# Fitting a helical minibinder to a DUF2249 strand surface

A surface of β-strands that mixes hydrocarbon side chains with acids and amides poses a double problem: a binder must cover the nonpolar groups while leaving the polar ones with water or a suitable partner. The DUF2249 domain-containing protein from Campylobacterota presents such a site, approached here by a 63-residue minibinder.

Target sequence: MNIENSTPIKVENATVEFVKGTMGPITTYLFDTTKGGHPMVNAMAGLAILKENEQLIMLNHCPPSGLYPKIADEFDYIDHELPNGVTQIVFSKKSNATNITDFSATSCSGGCG

Starting binder: PPLTPEERRRARLLRKVMRFLERQGFPELAPEVIRRMETEPSYESAPVNVVELVAERRKARRQ

Folding the sequences together gives this model.
């Protein structure tokens, strides 16, 4: 999987590097918290900038299950385990979603994330 | 015979993709998505390709 023309970008509140590029016609963001870096904080930071018809790719050591109920009204996702054990999560913004997500709700009460 | 770890991962991903298509309102894309996943040597890009396909079809339907 390769993101075309990827460049590092600054994302407000992020603690790891994000890259921005394209996959086909779709603007694509990517960040990697498999080595640490507060998965929930960075996921919320990325989701706050994600627009309709864009996608955000998160790489983590496991699915961020504590995140999903906090964002489910506004975002959809597909998560799966790669052969190397890394979890890939692809987020997209729901059509006709309202901006009701509290992106500052980054505390984890349990599970991964 | 029991599925290999790779076959299990692929089956789980397919189920997640089908649910995603239903939530997005594009269950009719299932045959095309299955075909793409069968011909793609790396299933790692399947979720990205599915999200891209849905975005393109929503844009076309909107028009």
């Amino acid at each position: 999987m390769n993101i075309e023309n990827s460049t590092p970008i600054k994302v407000e509140n992020a603690t790891v590097e994000f890259v921005k590029g394209t996959m086909g016609p779709i603007t694509t963001y990517l960040f990697d918290t498999t080595k640490g870096g507060h998965p929930m904080v960075n996921a919320m930071a990325g989701l706050a900038i994600l627009k309709e018809n864009e996608q955000l790719i998160m790489l983590n050591h496991c699915p961020p299950s504590g995140l999903y109920p906090k964002i489910a009204d506004e975002f959809d996702y597909i998560d799966h385990e790669l052969p190397n054990g890394v979890t890939q999560i692809v987020f997209s913004k729901k059509s006709n979603a309202t901006n009701i997500t509290d992106f500052s709700a980054t505390s984890c009460s349990g599970g991964c994330g | 015979p029991p599925l290999t770890p790779e076959e299990r991962r692929r089956a789980r991903l397919l189920r997640k993709v089908m649910r995603f298509l239903e939530r997005q309102g594009f269950p009719e894309l299932a045959p095309e998505v299955i075909r793409r996943m069968e011909t793609e040597p790396s299933y790692e890009s399947a979720p990205v390709n599915v999200v891209e396909l849905v975005a393109e079809r929503r844009k076309a339907r909107r028009q």

All structures and effects on binding are a prediction model's presumably reasonable guesses, and none is measured. Each variant is made from, and compared with, the best design so far, called the incumbent.

## R58->E

Versus the incumbent, the R58->E variant is predicted to be about as good a binder. In helix 3, the arginine rests against target S95; glutamate keeps that contact and adds a hydrogen bond to it. Contacts elsewhere are both gained and lost, perhaps cancelling out. R58 stays.

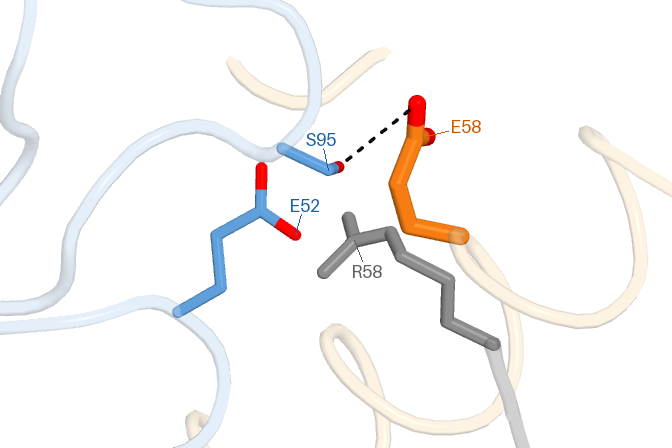
R58->E near target E52 and S95, with the old side chain gray, the new one orange and target residues blue. Only one of the repeated predictions is pictured each time, with dashes for its possible hydrogen bonds; a bond that most other predictions lack is treated as absent in the text.

## K16->W

Carrying K16->W, the binder forms a far weaker predicted interaction than the incumbent. The helix 1 lysine makes a salt bridge with target D79, whereas the variant cannot be placed reliably on the target. Losing the charge and adding a bulky ring could both contribute. K16 is retained.

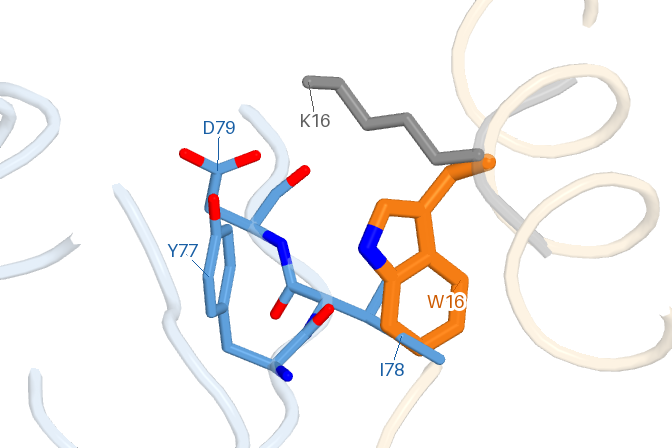
K16->W laid onto the incumbent's pose, beside target Y77, I78 and D79.

## V48->P

The outcome of V48->P is a large gain in predicted binding. In helix 3, valine lies against target M23 and I57; proline keeps both and also reaches V90. Its compact ring plausibly fits this nonpolar patch better, although its constrained backbone may also reseat the helix. Elsewhere, binder E44 meets target M1, and binder R62 forms a salt bridge with target E52. The variant becomes the incumbent.

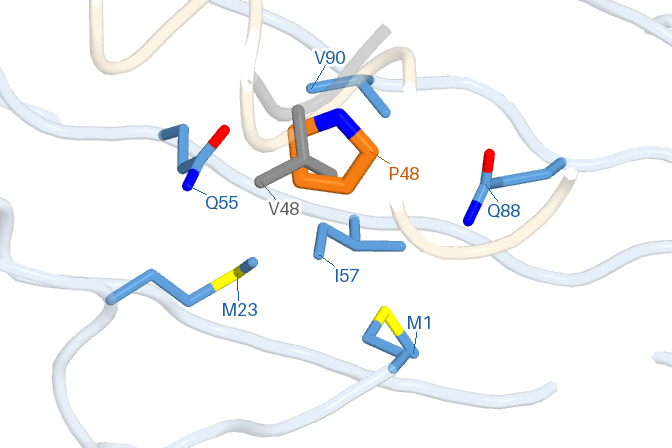
V48->P among target M1, M23, Q55, I57, Q88 and V90.

## K59->I

If K59->I goes ahead, the incumbent is expected to be outperformed. The helix 3 lysine has no steady partner on the target, while isoleucine settles against target loop residue N53. A shorter, less flexible side chain probably offers a steadier packing surface. The edit is carried forward.

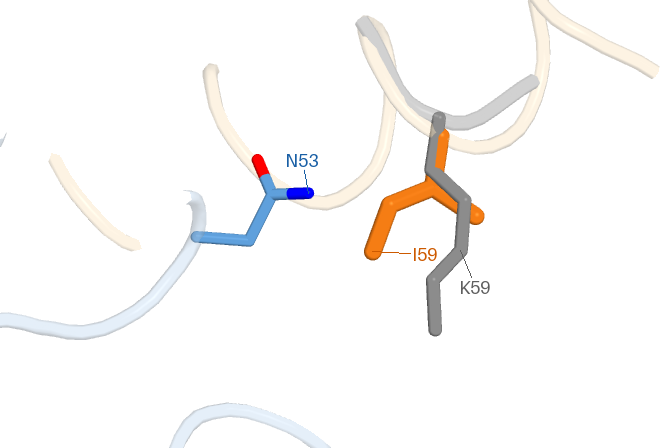
K59->I beside target N53.

## A55->D

Following A55->D, the binder is predicted to hold the target far less tightly. Both alanine and aspartate contact target I26 and N53 from helix 3, so the partners are unchanged. The likely cost is stripping water from a carboxylate next to the nonpolar I26, without a compensating salt bridge. A55 stays.

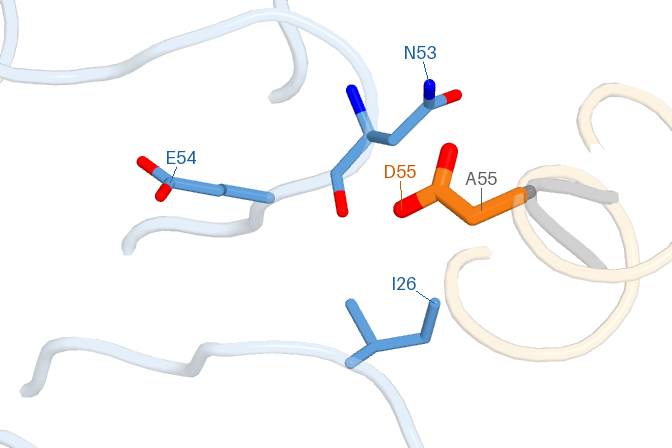
A55->D beside target I26, N53 and E54.

## Y43->L

Versus the incumbent, the Y43->L variant is predicted to be the stronger binder. The helix 3 tyrosine leans on target P83, whereas leucine only grazes target H80, L82, P83 and Q88. These local contacts do not explain the gain. The smaller residue may let the helix settle, since binder P47 regains contact with target V90, although binder K16 loses packing against target D79. The edit is kept.

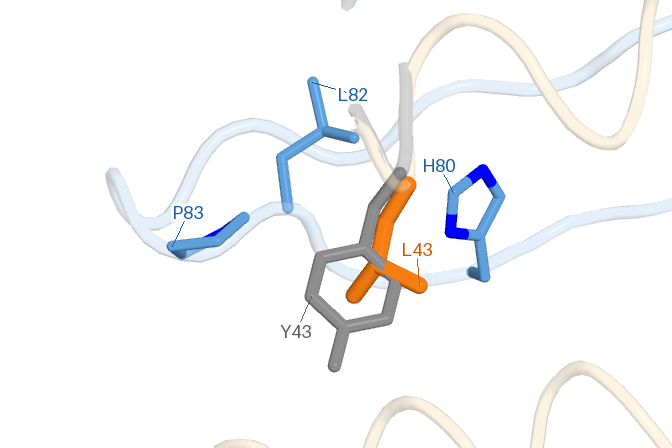
Y43->L near target H80, L82 and P83.

## P47->L

Carrying P47->L, the binder forms a stronger modelled interaction than the incumbent. Leucine meets the same target strand residues as proline, I78, H80 and V90, but may fill the space between them better. It also restores a backbone NH to helix 3. The backbone of binder P48 gains a hydrogen bond to target Q55, while binder R23 loses its bond to the backbone of target Y77. This variant takes over as the incumbent.

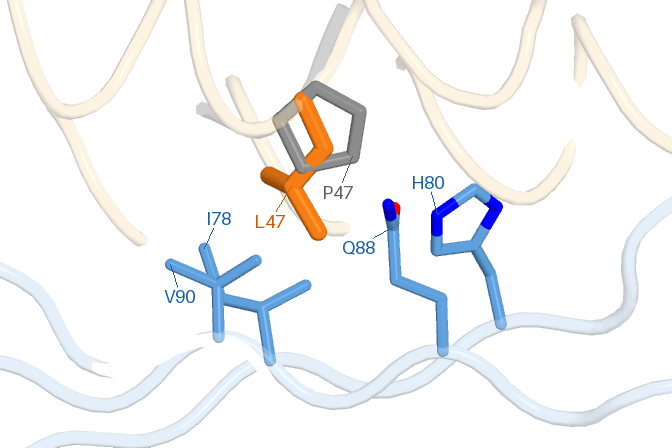
P47->L among target I78, H80, Q88 and V90.

## F20->W

The outcome of F20->W is a large loss of predicted binding. Phenylalanine in helix 1 sits against target I78, and with tryptophan no dependable binding arrangement emerges. Since both are aromatic, the size or shape of the indole is the likely difficulty. F20 remains.

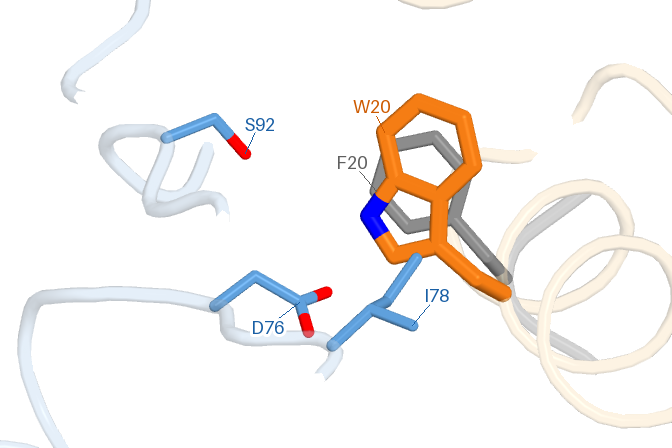
F20->W laid onto the incumbent's pose, near target D76, I78 and S92.

## S45->V

If S45->V goes ahead, the incumbent is expected to be roughly matched. The helix 3 serine hydrogen-bonds to the backbone of target M1; valine, lacking a hydroxyl, merely brushes target M1 and N2. Binder L43 and L47 also lose some packing. The bond to the target's terminus appears dispensable, but the edit is not adopted.

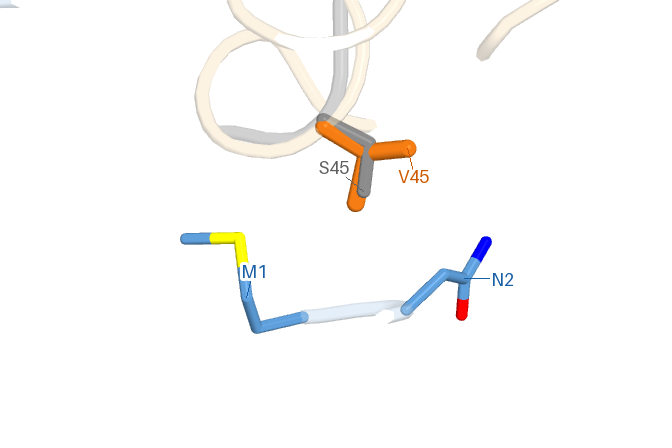
S45->V beside target M1 and N2.

## R58->K

Following R58->K, the binder is predicted to bind about as tightly as the incumbent. In this background the arginine hydrogen-bonds to target N53, while lysine only skims target N53, K93 and S95. That bond seems to add little, consistent with the earlier tolerance of glutamate. R58 again stays.

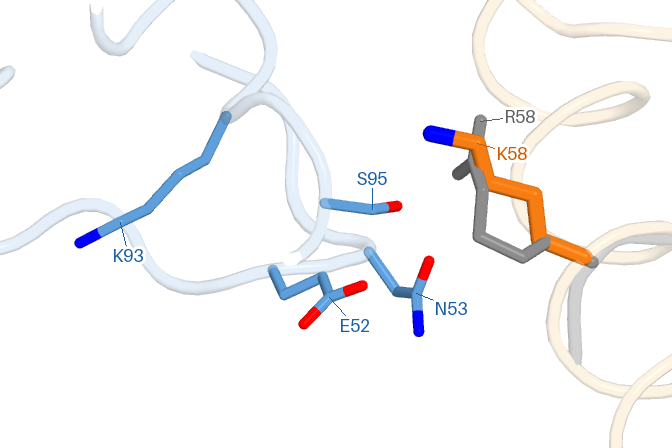
R58->K near target E52, N53, K93 and S95.

## L13->W

Versus the incumbent, the L13->W variant is predicted to be a much weaker binder. Both side chains contact target H80 from helix 1. In helix 3, however, binder P48 loses its backbone hydrogen bond to target Q55, and binder A55 parts from target N53. The larger ring may lever the binder out of position. The edit is dropped.

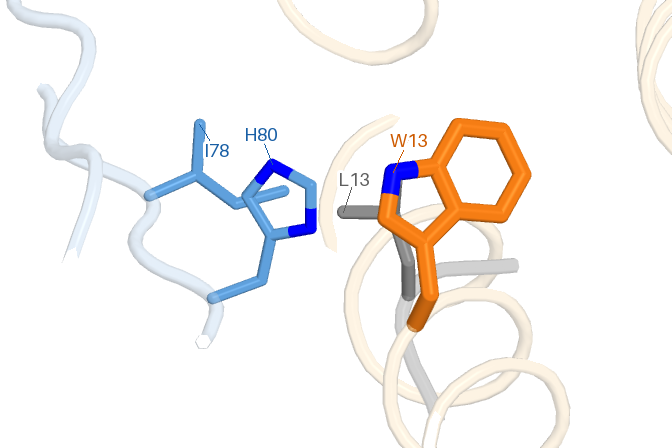
L13->W beside target I78 and H80.

## L13->Y

Carrying L13->Y, the binder forms a far weaker computed interaction than the incumbent. Tyrosine preserves the contact with target H80, but the same helix 3 contacts disappear as with tryptophan, along with the bond from binder S45 to target M1. The shared pattern suggests that aromatic bulk here disturbs the wider interface. L13 is retained.

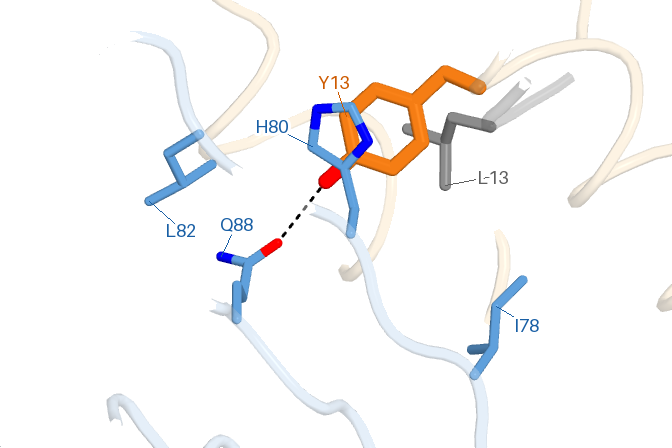
L13->Y near target I78, H80, L82 and Q88.

## E6->D

The outcome of E6->D is no real change in predicted binding. Either acid, early in helix 1, scarcely reaches target P83, so shortening the side chain probably has little to disrupt. The incumbent stands.

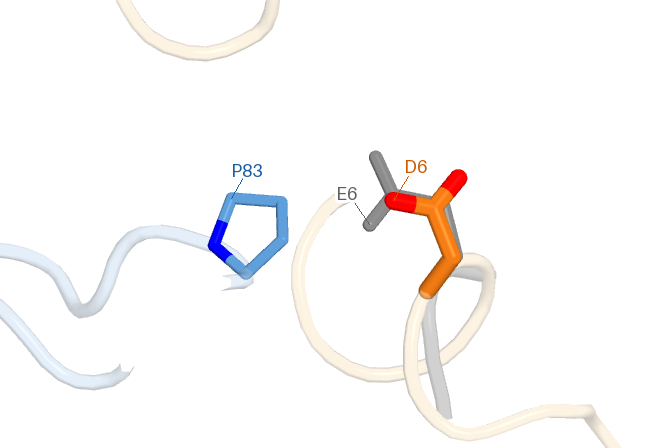
E6->D near target P83.

## L47->I

If L47->I goes ahead, the incumbent is expected to remain the better binder. Isoleucine still contacts target I78, H80 and V90, but binder R9 loses target P83, binder K16 loses target I78, and binder S45 loses its bond to target M1. Branching closer to the backbone may alter how helix 3 sits. L47 stays.

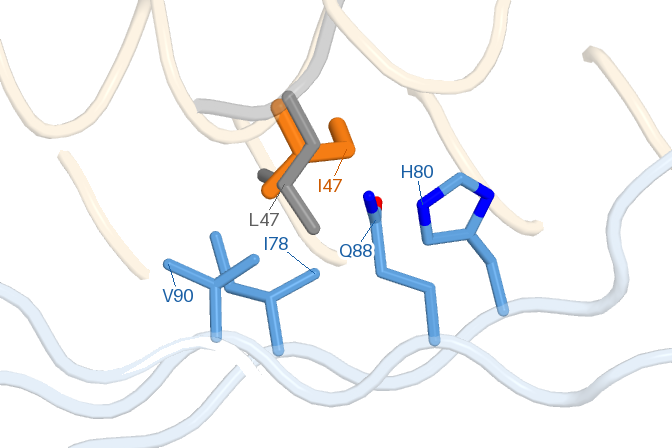
L47->I among target I78, H80, Q88 and V90.

## E6->M

Following E6->M, the binder is expected to bind about as tightly as the incumbent. Methionine lies against target P83, which glutamate hardly reaches. The added contact is perhaps too peripheral to matter, and E6 is kept.

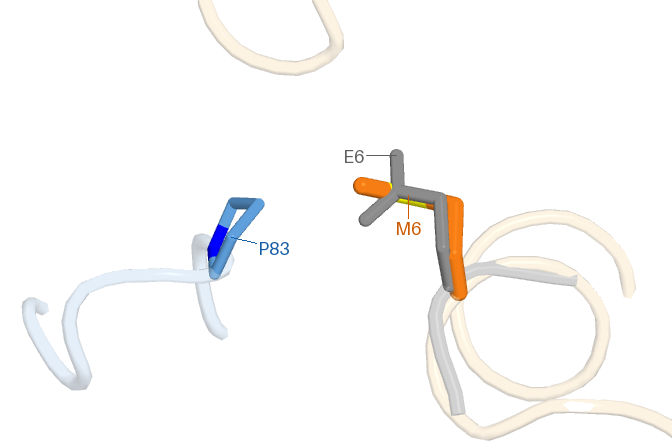
E6->M near target P83.

## S45->N

Versus the incumbent, the S45->N variant is predicted to be a comparable binder. Serine's hydrogen bond to the backbone of target M1 gives way to asparagine's bond to that of target N2, while binder E44 now bonds to the M1 backbone. The exchange appears roughly even, and S45 remains.

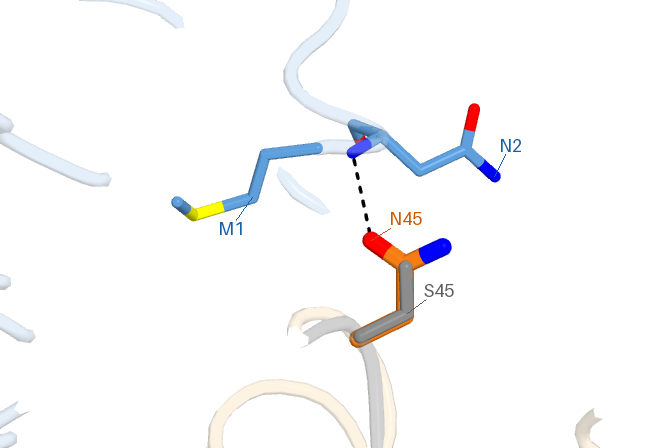
S45->N beside target M1 and N2.

## V48->P, K59->I, Y43->L and P47->L together

The best design carries these four edits and is predicted to bind far better than the starting binder, with a confidently modelled interface.

Final binder: PPLTPEERRRARLLRKVMRFLERQGFPELAPEVIRRMETEPSLESALPNVVELVAERRIARRQ

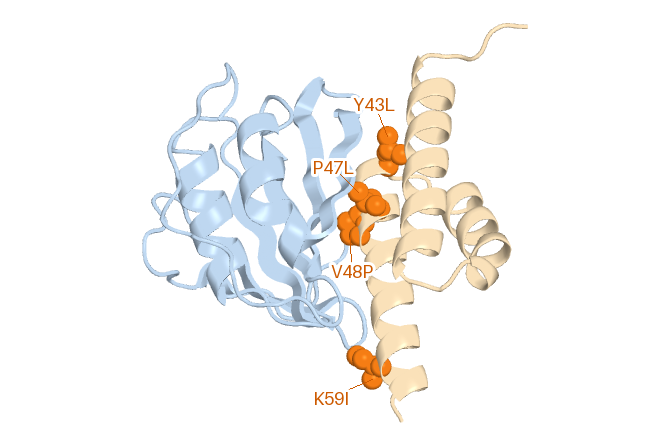
The final complex, with the target pale blue, the binder pale orange and side chains that differ from the start as orange spheres.

The predictions favor a closely fitted nonpolar face on binder helix 3. Leucine at 47 is preferred to proline or isoleucine over target I78, H80 and V90, and proline at 48 to valine over target M23, I57 and V90. Leucine is favored over tyrosine at 43, isoleucine over lysine at 59, and a small, uncharged alanine at 55 beside target I26.

On binder helix 1, they favor keeping L13 against target H80, F20 against target I78, and the positive K16 paired with target D79. Binder R23 and Q24 supply polar partners for target D76, although no variant tests them. Binder positions 6, 45 and 58 tolerate the alternatives tried without benefiting. The changes to avoid, by these predictions, are large aromatics at 13, tryptophan at 16 or 20, β-branched isoleucine at 47, and an acid at 55.